Side-chain requirements for a nanobody against a Micrococcales CdiI immunity domain

The site on this CdiI immunity protein domain-containing protein from Micrococcales poses a mixed chemical problem. Its helices present aromatic and small nonpolar side chains, while carboxylates and other polar groups lie among them and in the adjoining loops. A binder must cover the nonpolar surface while replacing the hydrogen bonds that polar groups lose when water is excluded.

Target sequence: MGERHGKSRPRREDPISYFGAAYFHQDYDLEASEPLGVVRNFAGSVNEETISSLRREIVRLLADAQDEDALAHRWINEADSYYDPRDDGISLRDWFESVVRVLDGRE

Starting nanobody: QVQLVESGGGLVQAGDSLRLSCAASGRLDDVFSEGWFRQAPGKERERVASIYLLFGHTDYADSVKGRFTISRDNAKRTLYLQMNTLKPEDTAVYYCAAYAFRKKTYWGQGTQVTVSS

Backbone model:
């Protein structure tokens, strides 16, 4: 489900897609020393409603995804993220769970 | 192709201020975030400041917090970096970048900032 170009930009209003595109852009590794540092920058700069919206969508994704390939497609291909956790030996499920922990203030 | 163009660099003394500007040579659609980066001779490029356009939030490298301010004039579609209390260690080429939908990335050519003691 994308949004029409006219009044709202596709994927920019989808919390996961915005998060991937805006924060894990081509030069994300210049923004922080590790990928979770980028997540901490996000959490420290946006309001609680935005954090809650992203968190809810990630939890829903984790509940609904059939396998790692589905999670990877969502994060890399749909959200336009330049960060693939598998390059660090981290599963997509573990990555998204770590993101939730940061959003909850636990890392 | 659309290119970003920085301006406002120069030679100044420690303690001085400078304001850098960044404008696009044409229209940039669907930009999600913009930033200022710098590279000193023999060093890796580093992030100075970022602005995330949907909500207008900003973030800064620790070394410039409280001295530098990133901002945008949406009407002019111009990104700024106000640099106050400049130090010799701020000497670098400063670059702006913009990140847009469909993994499009735009960089400027850079502007030299030199801070003498």

All structures and binding outcomes here are computed by a model, not measured. Numbering is sequential along each chain, without an antibody scheme. Target residues are labeled as such, and all others belong to the nanobody. Each variant is made from and compared with the baseline, the best design so far.

1. Phe32Leu, Tyr52Ser, Leu54Asn and Asp59Ser together reduce predicted binding. In the baseline, Phe32 lies against target Arg12, Ala21 and Ala22, Leu54 meets target Tyr18, and Asp59 hydrogen-bonds to target Asn41. Tyr52, in CDR2, both contacts target Tyr23 and hydrogen-bonds to target Glu31. Serine is probably too short for that double role, but the variant has no reliable pose to confirm it.

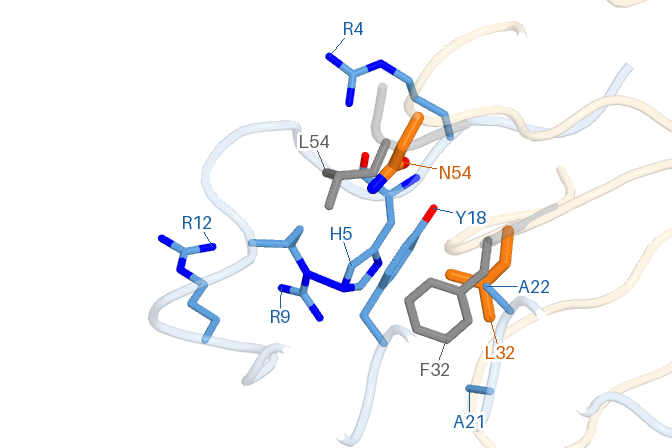
Phe32Leu and Leu54Asn near target Arg12, Tyr18, Ala21 and Ala22, with old side chains gray, new ones orange and target residues blue. The close-ups each come from a single predicted structure, whose polar contacts are dashed; the text goes by what most predictions agree on, which may be fewer bonds.

2. The combination of Asp30Glu, Ser33Asn, Tyr52Ser and Lys103Tyr is strongly disfavored by the calculation. Besides removing the Tyr52 ring, it alters residues that form salt bridges with target Arg9 and Arg12 (Asp30), bond to the target Ala22 backbone (Ser33) and lie along target Asp80 and Tyr82 (Lys103). Losing a positive charge beside an aspartate may add to the cost, although the new geometry is uncertain.

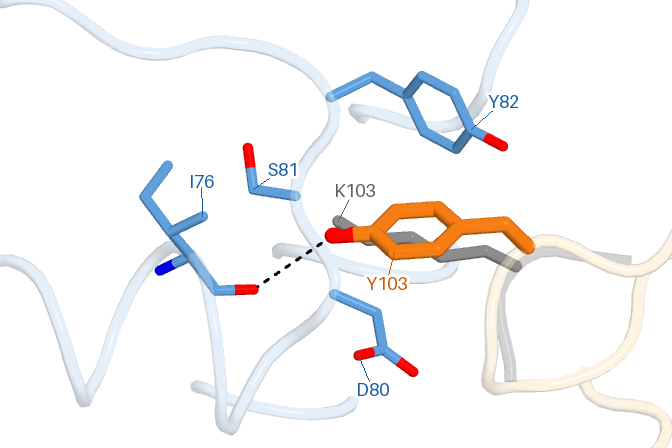
Lys103Tyr beside target Ile76, Asp80, Ser81 and Tyr82.

3. With Tyr52Leu and Thr58Asn, the nanobody is expected to be a much weaker binder. Thr58 only grazes target Ser45, so position 52 is the likelier cause. No dependable pose emerges, but leucine has neither an aromatic ring nor a hydroxyl to offer target Glu31.

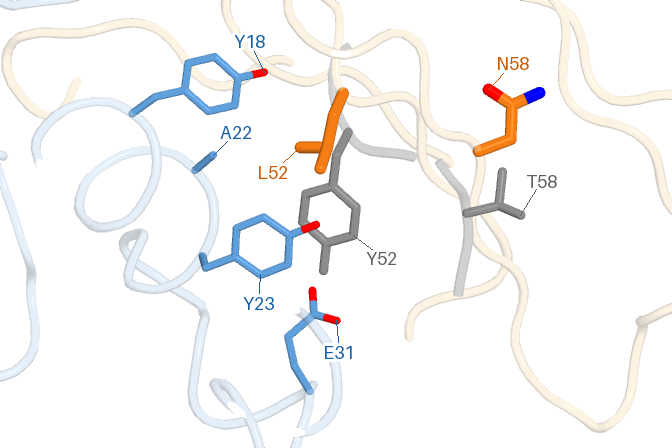
Tyr52Leu and Thr58Asn with target Tyr18, Ala22, Tyr23 and Glu31.

4. Leu54Ala with Tyr99Ala is far inferior by the score. Tyr99, in CDR3, rests on target His25 and Asp27 and hydrogen-bonds to the latter, while Leu54 covers target Tyr18. Cutting both to methyl groups presumably weakens two separate patches, and the model cannot place the variant with confidence.

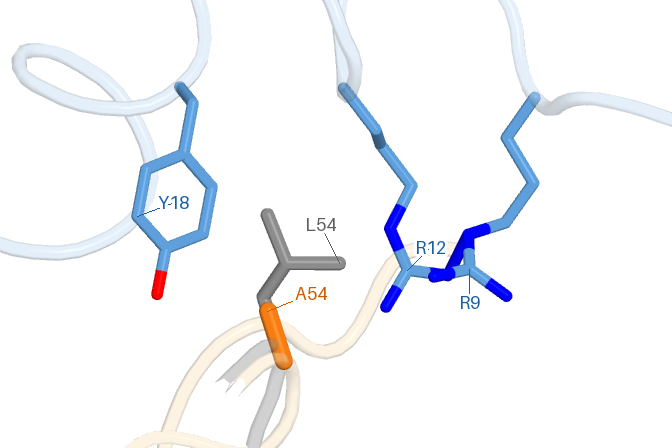
Leu54Ala, overlaid on the baseline pose, near target Arg9, Arg12 and Tyr18.

5. Tyr52Asn and Phe101Asn make the design much less likely to bind, by the model. Small amides replace the rings that meet target Tyr23 and Arg11, respectively. The new contacts are unresolved, but asparagine probably cannot span the distance to target Glu31 as Tyr52 does.

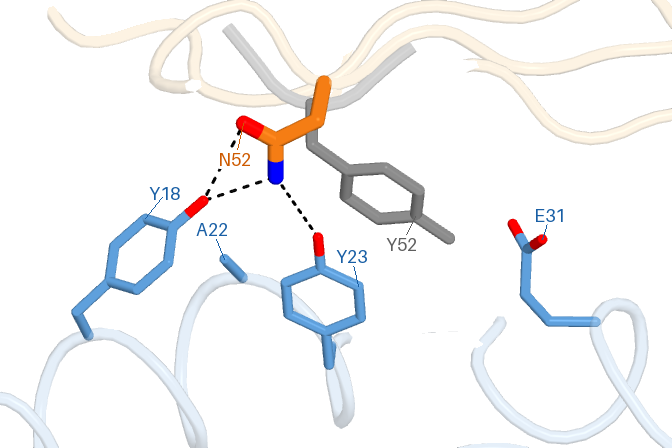
Tyr52Asn among target Tyr18, Ala22, Tyr23 and Glu31.

6. After Ser50Ile, Tyr52Asp, Arg102Gln and Lys103Arg, predicted binding is sharply reduced. Ser50 and Tyr52 both donate hydrogen bonds to target Glu31; this variant removes both hydroxyls and adds a potentially repulsive carboxylate. Without a settled pose, the two changes near target Asp80 cannot be interpreted.

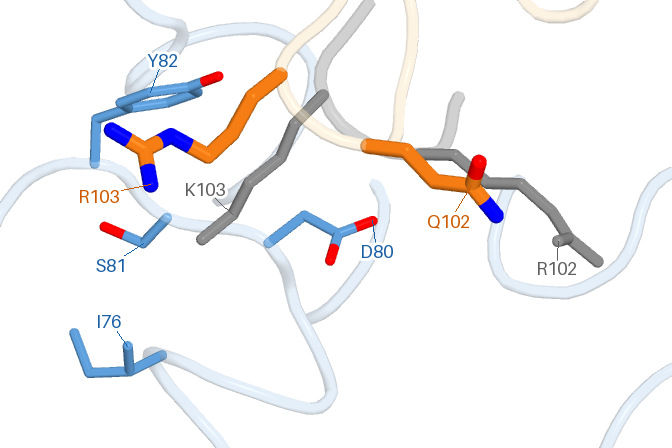
Lys103Arg and Arg102Gln, overlaid on the baseline pose, near target Ile76, Asp80, Ser81 and Tyr82.

7. Tyr52Asp with Leu54Glu is heavily disfavored by the calculation. The original side chains pack against target Tyr23 and Tyr18. Carboxylates are costly to strip of water at such contacts, and Asp52 may also repel target Glu31, though no trustworthy complex is available to check this.

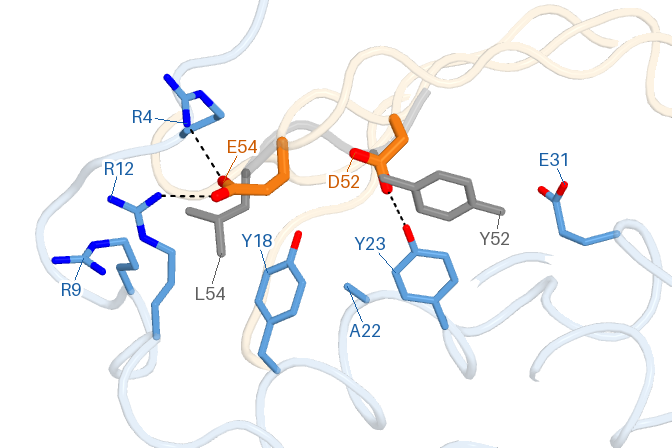
Leu54Glu and Tyr52Asp with target Arg12, Tyr18, Tyr23 and Glu31.

8. The variant carrying Val31Asp, Ser50Ala, Phe55Trp and His57Phe is inferior by the score. Val31 has no persistent contact, and Phe55 touches target Thr50. The new side chains at 50 and 57 cannot reproduce the hydrogen bonds to target Glu31 and the target Ser45 backbone, a plausible cost, although the binding mode is unclear.

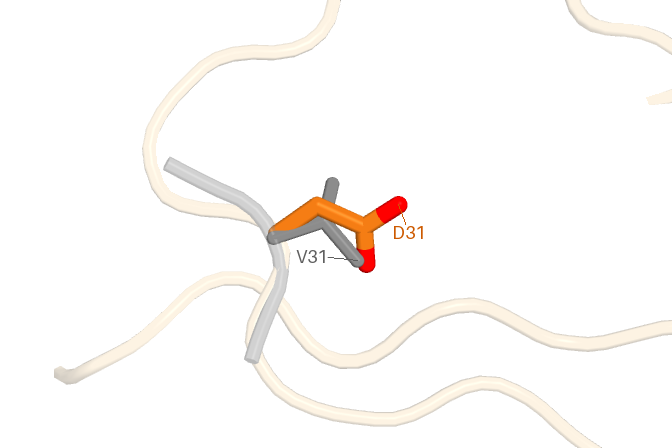
Val31Asp, overlaid on the baseline pose, with no target residue near enough to draw.

9. Tyr52His, Leu54Phe, Phe55Leu and Thr105Phe give a design expected to bind more weakly. Three CDR2 side chains that meet target Tyr23, Tyr18 and Thr50 change shape, and position 105 loses the hydroxyl suited to its hydrogen bond with target Gln26. The model finds no convincing pose, and the effects cannot be separated.

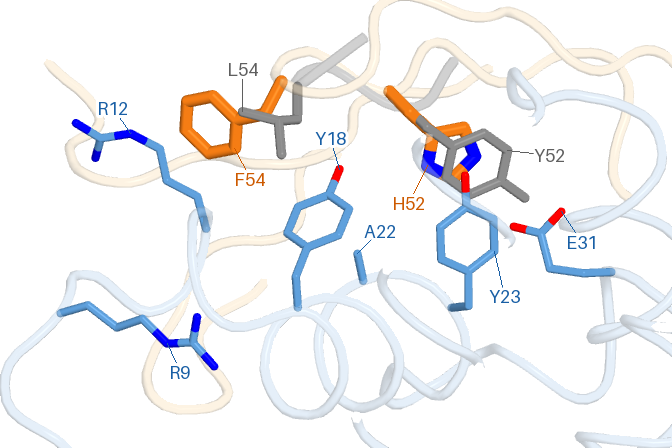
Tyr52His and Leu54Phe with target Arg12, Tyr18, Tyr23 and Glu31.

10. Ser50Gly and Tyr99Met greatly reduce predicted binding. Each removes a hydrogen-bond donor to a carboxylate, target Glu31 and Asp27 respectively, and methionine offers no flat ring to target His25. This explanation rests on the old contacts, since the new placement is unreliable. The starting design remains the baseline.

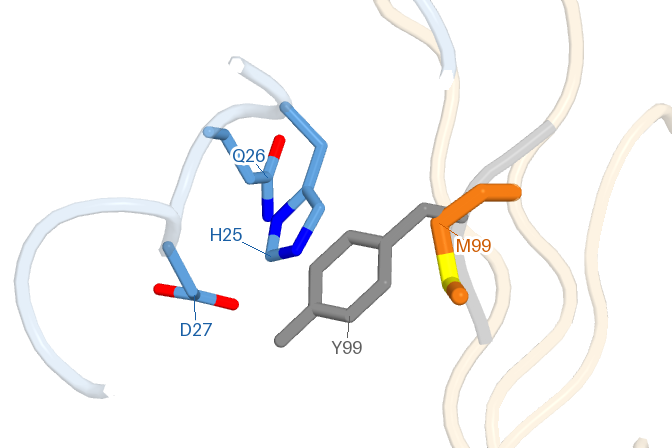
Tyr99Met beside target His25, Gln26 and Asp27.

11. Val31Ile with Phe32Asn improves predicted binding and becomes the baseline. Position 31, previously without a steady partner, gains a hydrogen bond from its backbone to target Arg12. Asn32 gives up the phenyl ring's contact with that arginine but stays against target Ala21 and Ala22, and Ser33 now also packs against the latter. CDR1 may seat better, through either change or both.

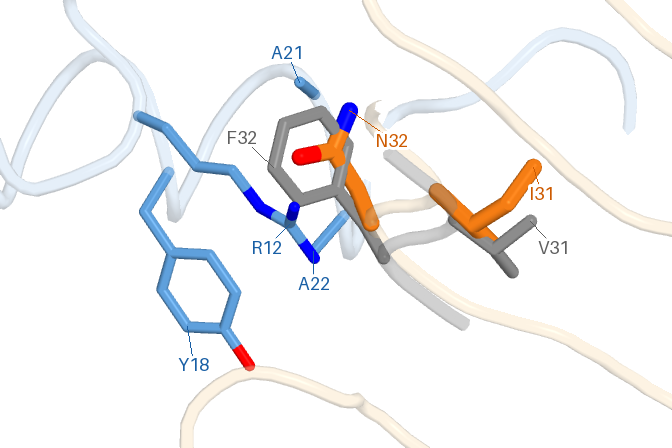
Phe32Asn and Val31Ile near target Arg12, Tyr18, Ala21 and Ala22.

12. Leu53Ile and Lys103Arg are together strongly favored by the calculation, and both are carried forward. Arg103 keeps the lysine's contacts while adding a salt bridge to target Asp80 and hydrogen bonds to the backbone of target Ile76, Asp80 and Ser81. Its broad guanidinium group can serve several acceptors at once.

Where Leu53 only brushes target Tyr18, Ile53 bonds to it through the nanobody backbone, as does Asn32, and Phe55 reaches target Tyr23. These gains apparently outweigh some losses, including Asn32 packing against target Ala21 and Thr105 against target Gln26. Neither change is isolated, and Lys103Arg does not rescue variant 6.

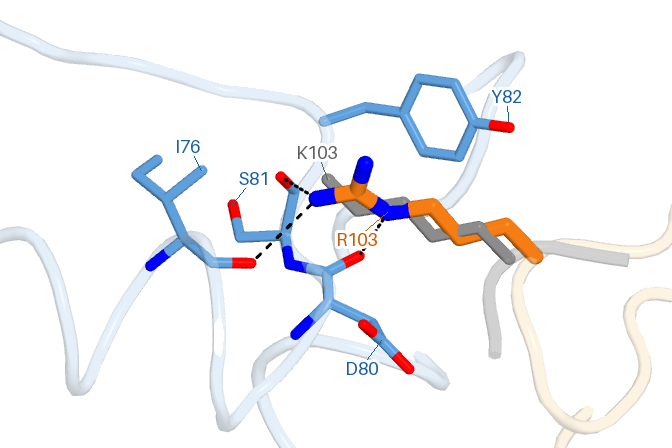
Lys103Arg with target Ile76, Asp80, Ser81 and Tyr82.

13. With Ser33Ala, Gly56Asp, Tyr99Trp and Phe101Ser, the design is superior by the score, and all four changes enter the baseline. Trp99 preserves the tyrosine's contacts and adds a hydrogen bond to target His25, suggesting that a larger ring with a donor suits this loop. Phe55 gains contact with target Pro15, and framework Trp107 with target Leu30.

Ala33 still touches target Ala22 but loses its hydrogen bond, Ser101 gives up the ring's contact with target Arg12, and Asp56 has no steady partner. Bonds from Arg47 and Arg103 to the backbone of target Glu31 and Asp80 also disappear, so not every hydrogen bond appears essential.

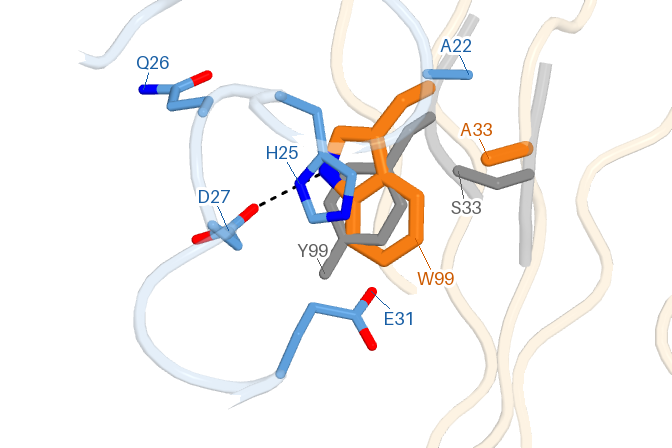
Tyr99Trp and Ser33Ala with target Ala22, His25, Gln26, Asp27 and Glu31.

14. Asp29Ile and Tyr52Ile leave the nanobody far less likely to bind, by the model. Asp29 makes only glancing contact with target Gly2 and Glu3, whereas Tyr52 engages target Ala22, Tyr23 and Glu31. Loss of the phenol is again the likelier explanation, though the variant's pose is undetermined.

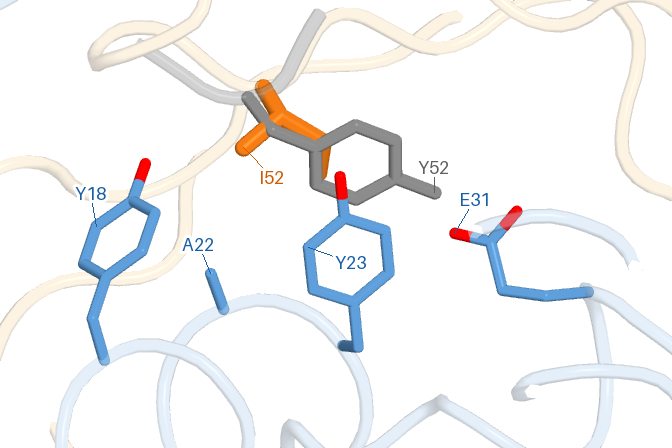
Tyr52Ile among target Tyr18, Ala22, Tyr23 and Glu31.

15. Arg27Asn, Leu54Ile, Phe55Arg and Thr58Glu together reduce predicted binding substantially. Phe55 occupies a largely nonpolar patch formed by target Pro15, Tyr18, Tyr23, Phe42 and Thr50, but Arg55 makes no lasting contact, plausibly because its charge prefers water. Ile54 still touches target Tyr18 but loses the backbone hydrogen bond to it and the contact with target Arg12. The pose shifts, and Asn32 also parts from target Tyr18. Positions 27 and 58 are peripheral before and after.

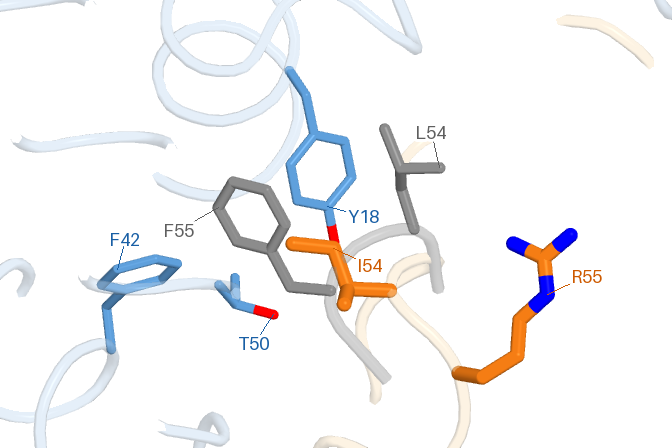
Phe55Arg and Leu54Ile near target Tyr18, Phe42 and Thr50, with the old binder overlaid on the new pose.

16. Ala33Val with Tyr52Arg is far inferior by the score. Locally the contacts look reasonable: Arg52 forms a salt bridge with target Glu31 and bonds to the target Ala22 backbone, and Val33 reaches target His25. New contacts also appear at the target's N-terminus. However, Asn32 and Ile53 lose their backbone hydrogen bonds to target Tyr18, so the new side chains may be accommodated at their neighbors' expense.

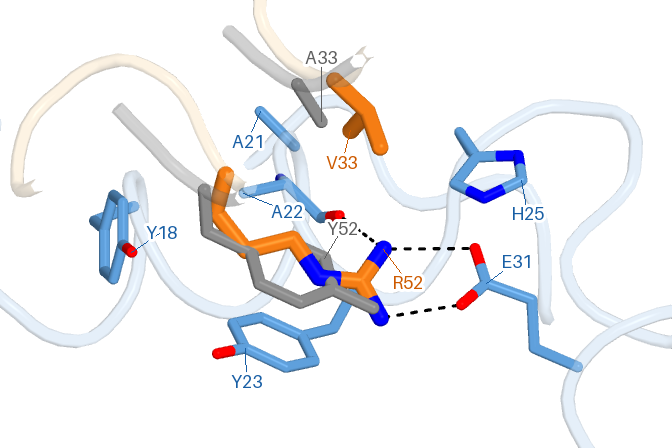
Tyr52Arg and Ala33Val with target Tyr18, Ala22, Tyr23, His25 and Glu31.

17. Arg27Trp and Arg102Lys leave predicted binding essentially unchanged, and the baseline is kept. Arg27 only skims target Met1 and Gly2, and Arg102 target Asp80. Neither replacement makes a steady contact, consistent with tolerant positions at the rim.

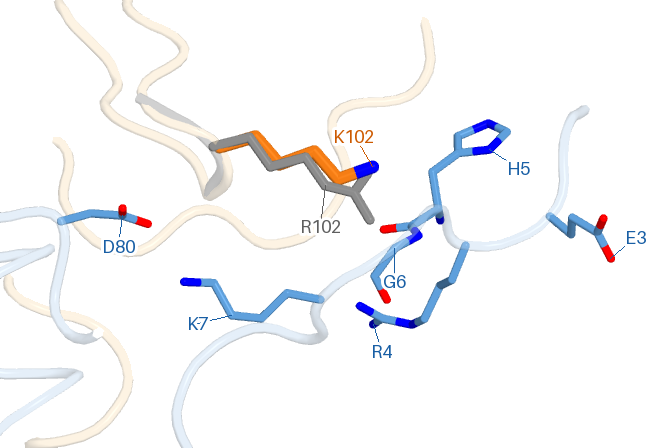
Arg102Lys with target Glu3 through Lys7 and Asp80.

18. The variant with Asn32Tyr and Ser50Tyr is expected to be a far weaker binder. Tyr32 adds contacts with target Arg12 and Ala21, while Tyr50 presses against target His25 and Glu31 without the serine's hydrogen bond. Ala33 leaves target Ala22, and Asp59 loses its bond to target Ser45. Crowding is possible, but the contacts do not clearly explain so large a drop.

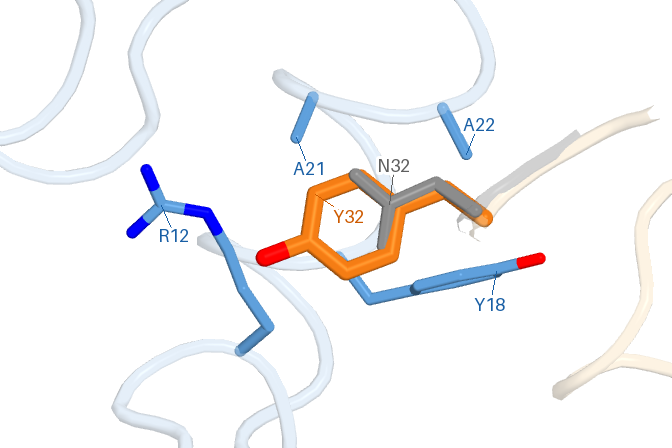
Asn32Tyr near target Arg12, Tyr18, Ala21 and Ala22.

The best design overall is variant 13, which carries Val31Ile, Phe32Asn, Ser33Ala, Leu53Ile, Gly56Asp, Tyr99Trp, Phe101Ser and Lys103Arg. It is far superior to the start by the score, and its interface is predicted with confidence.

Final nanobody: QVQLVESGGGLVQAGDSLRLSCAASGRLDDINAEGWFRQAPGKERERVASIYILFDHTDYADSVKGRFTISRDNAKRTLYLQMNTLKPEDTAVYYCAAWASRRKTYWGQGTQVTVSS

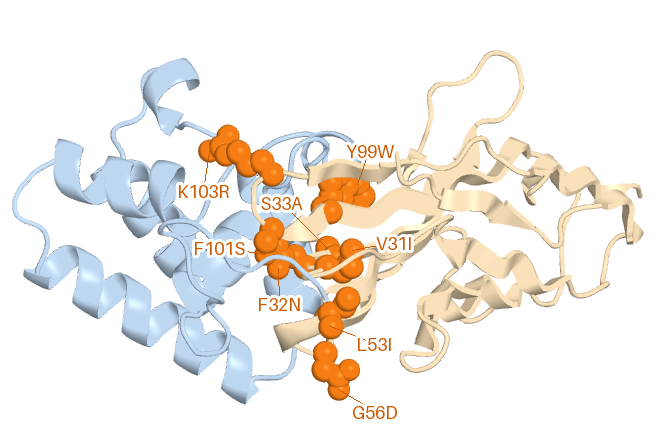
The final complex, with the target pale blue, the binder pale orange and side chains that differ from the start as orange spheres.

The predictions favor a CDR2 that combines nonpolar packing with well-placed donors: Tyr52 against target Ala22 and Tyr23, the Ser50 and Tyr52 hydroxyls on target Glu31, Leu54 on target Tyr18, and Phe55 in the nonpolar patch. His57 and Asp59 bond to target Ser45, and the backbone at 32, 53 and 54 engages target Tyr18. In CDR3, they favor an aromatic donor at 99 for target His25 and Asp27, and arginine at 103 for target Asp80 and the nearby backbone. Framework Phe37 and Trp107 cover target Leu30, while Arg47 pairs with target Glu31.

The predictions disfavor every tested variant that replaces Ser50, Tyr52, Leu54 or Phe55, or removes the ring at 99, whereas positions 27 and 102 appear permissive. Because all changes come in combination, these assignments are inferences. They argue against putting charge into the packed part of CDR2, removing donors from the target's carboxylates, or adding bulk that gains local contacts while displacing neighboring hydrogen bonds.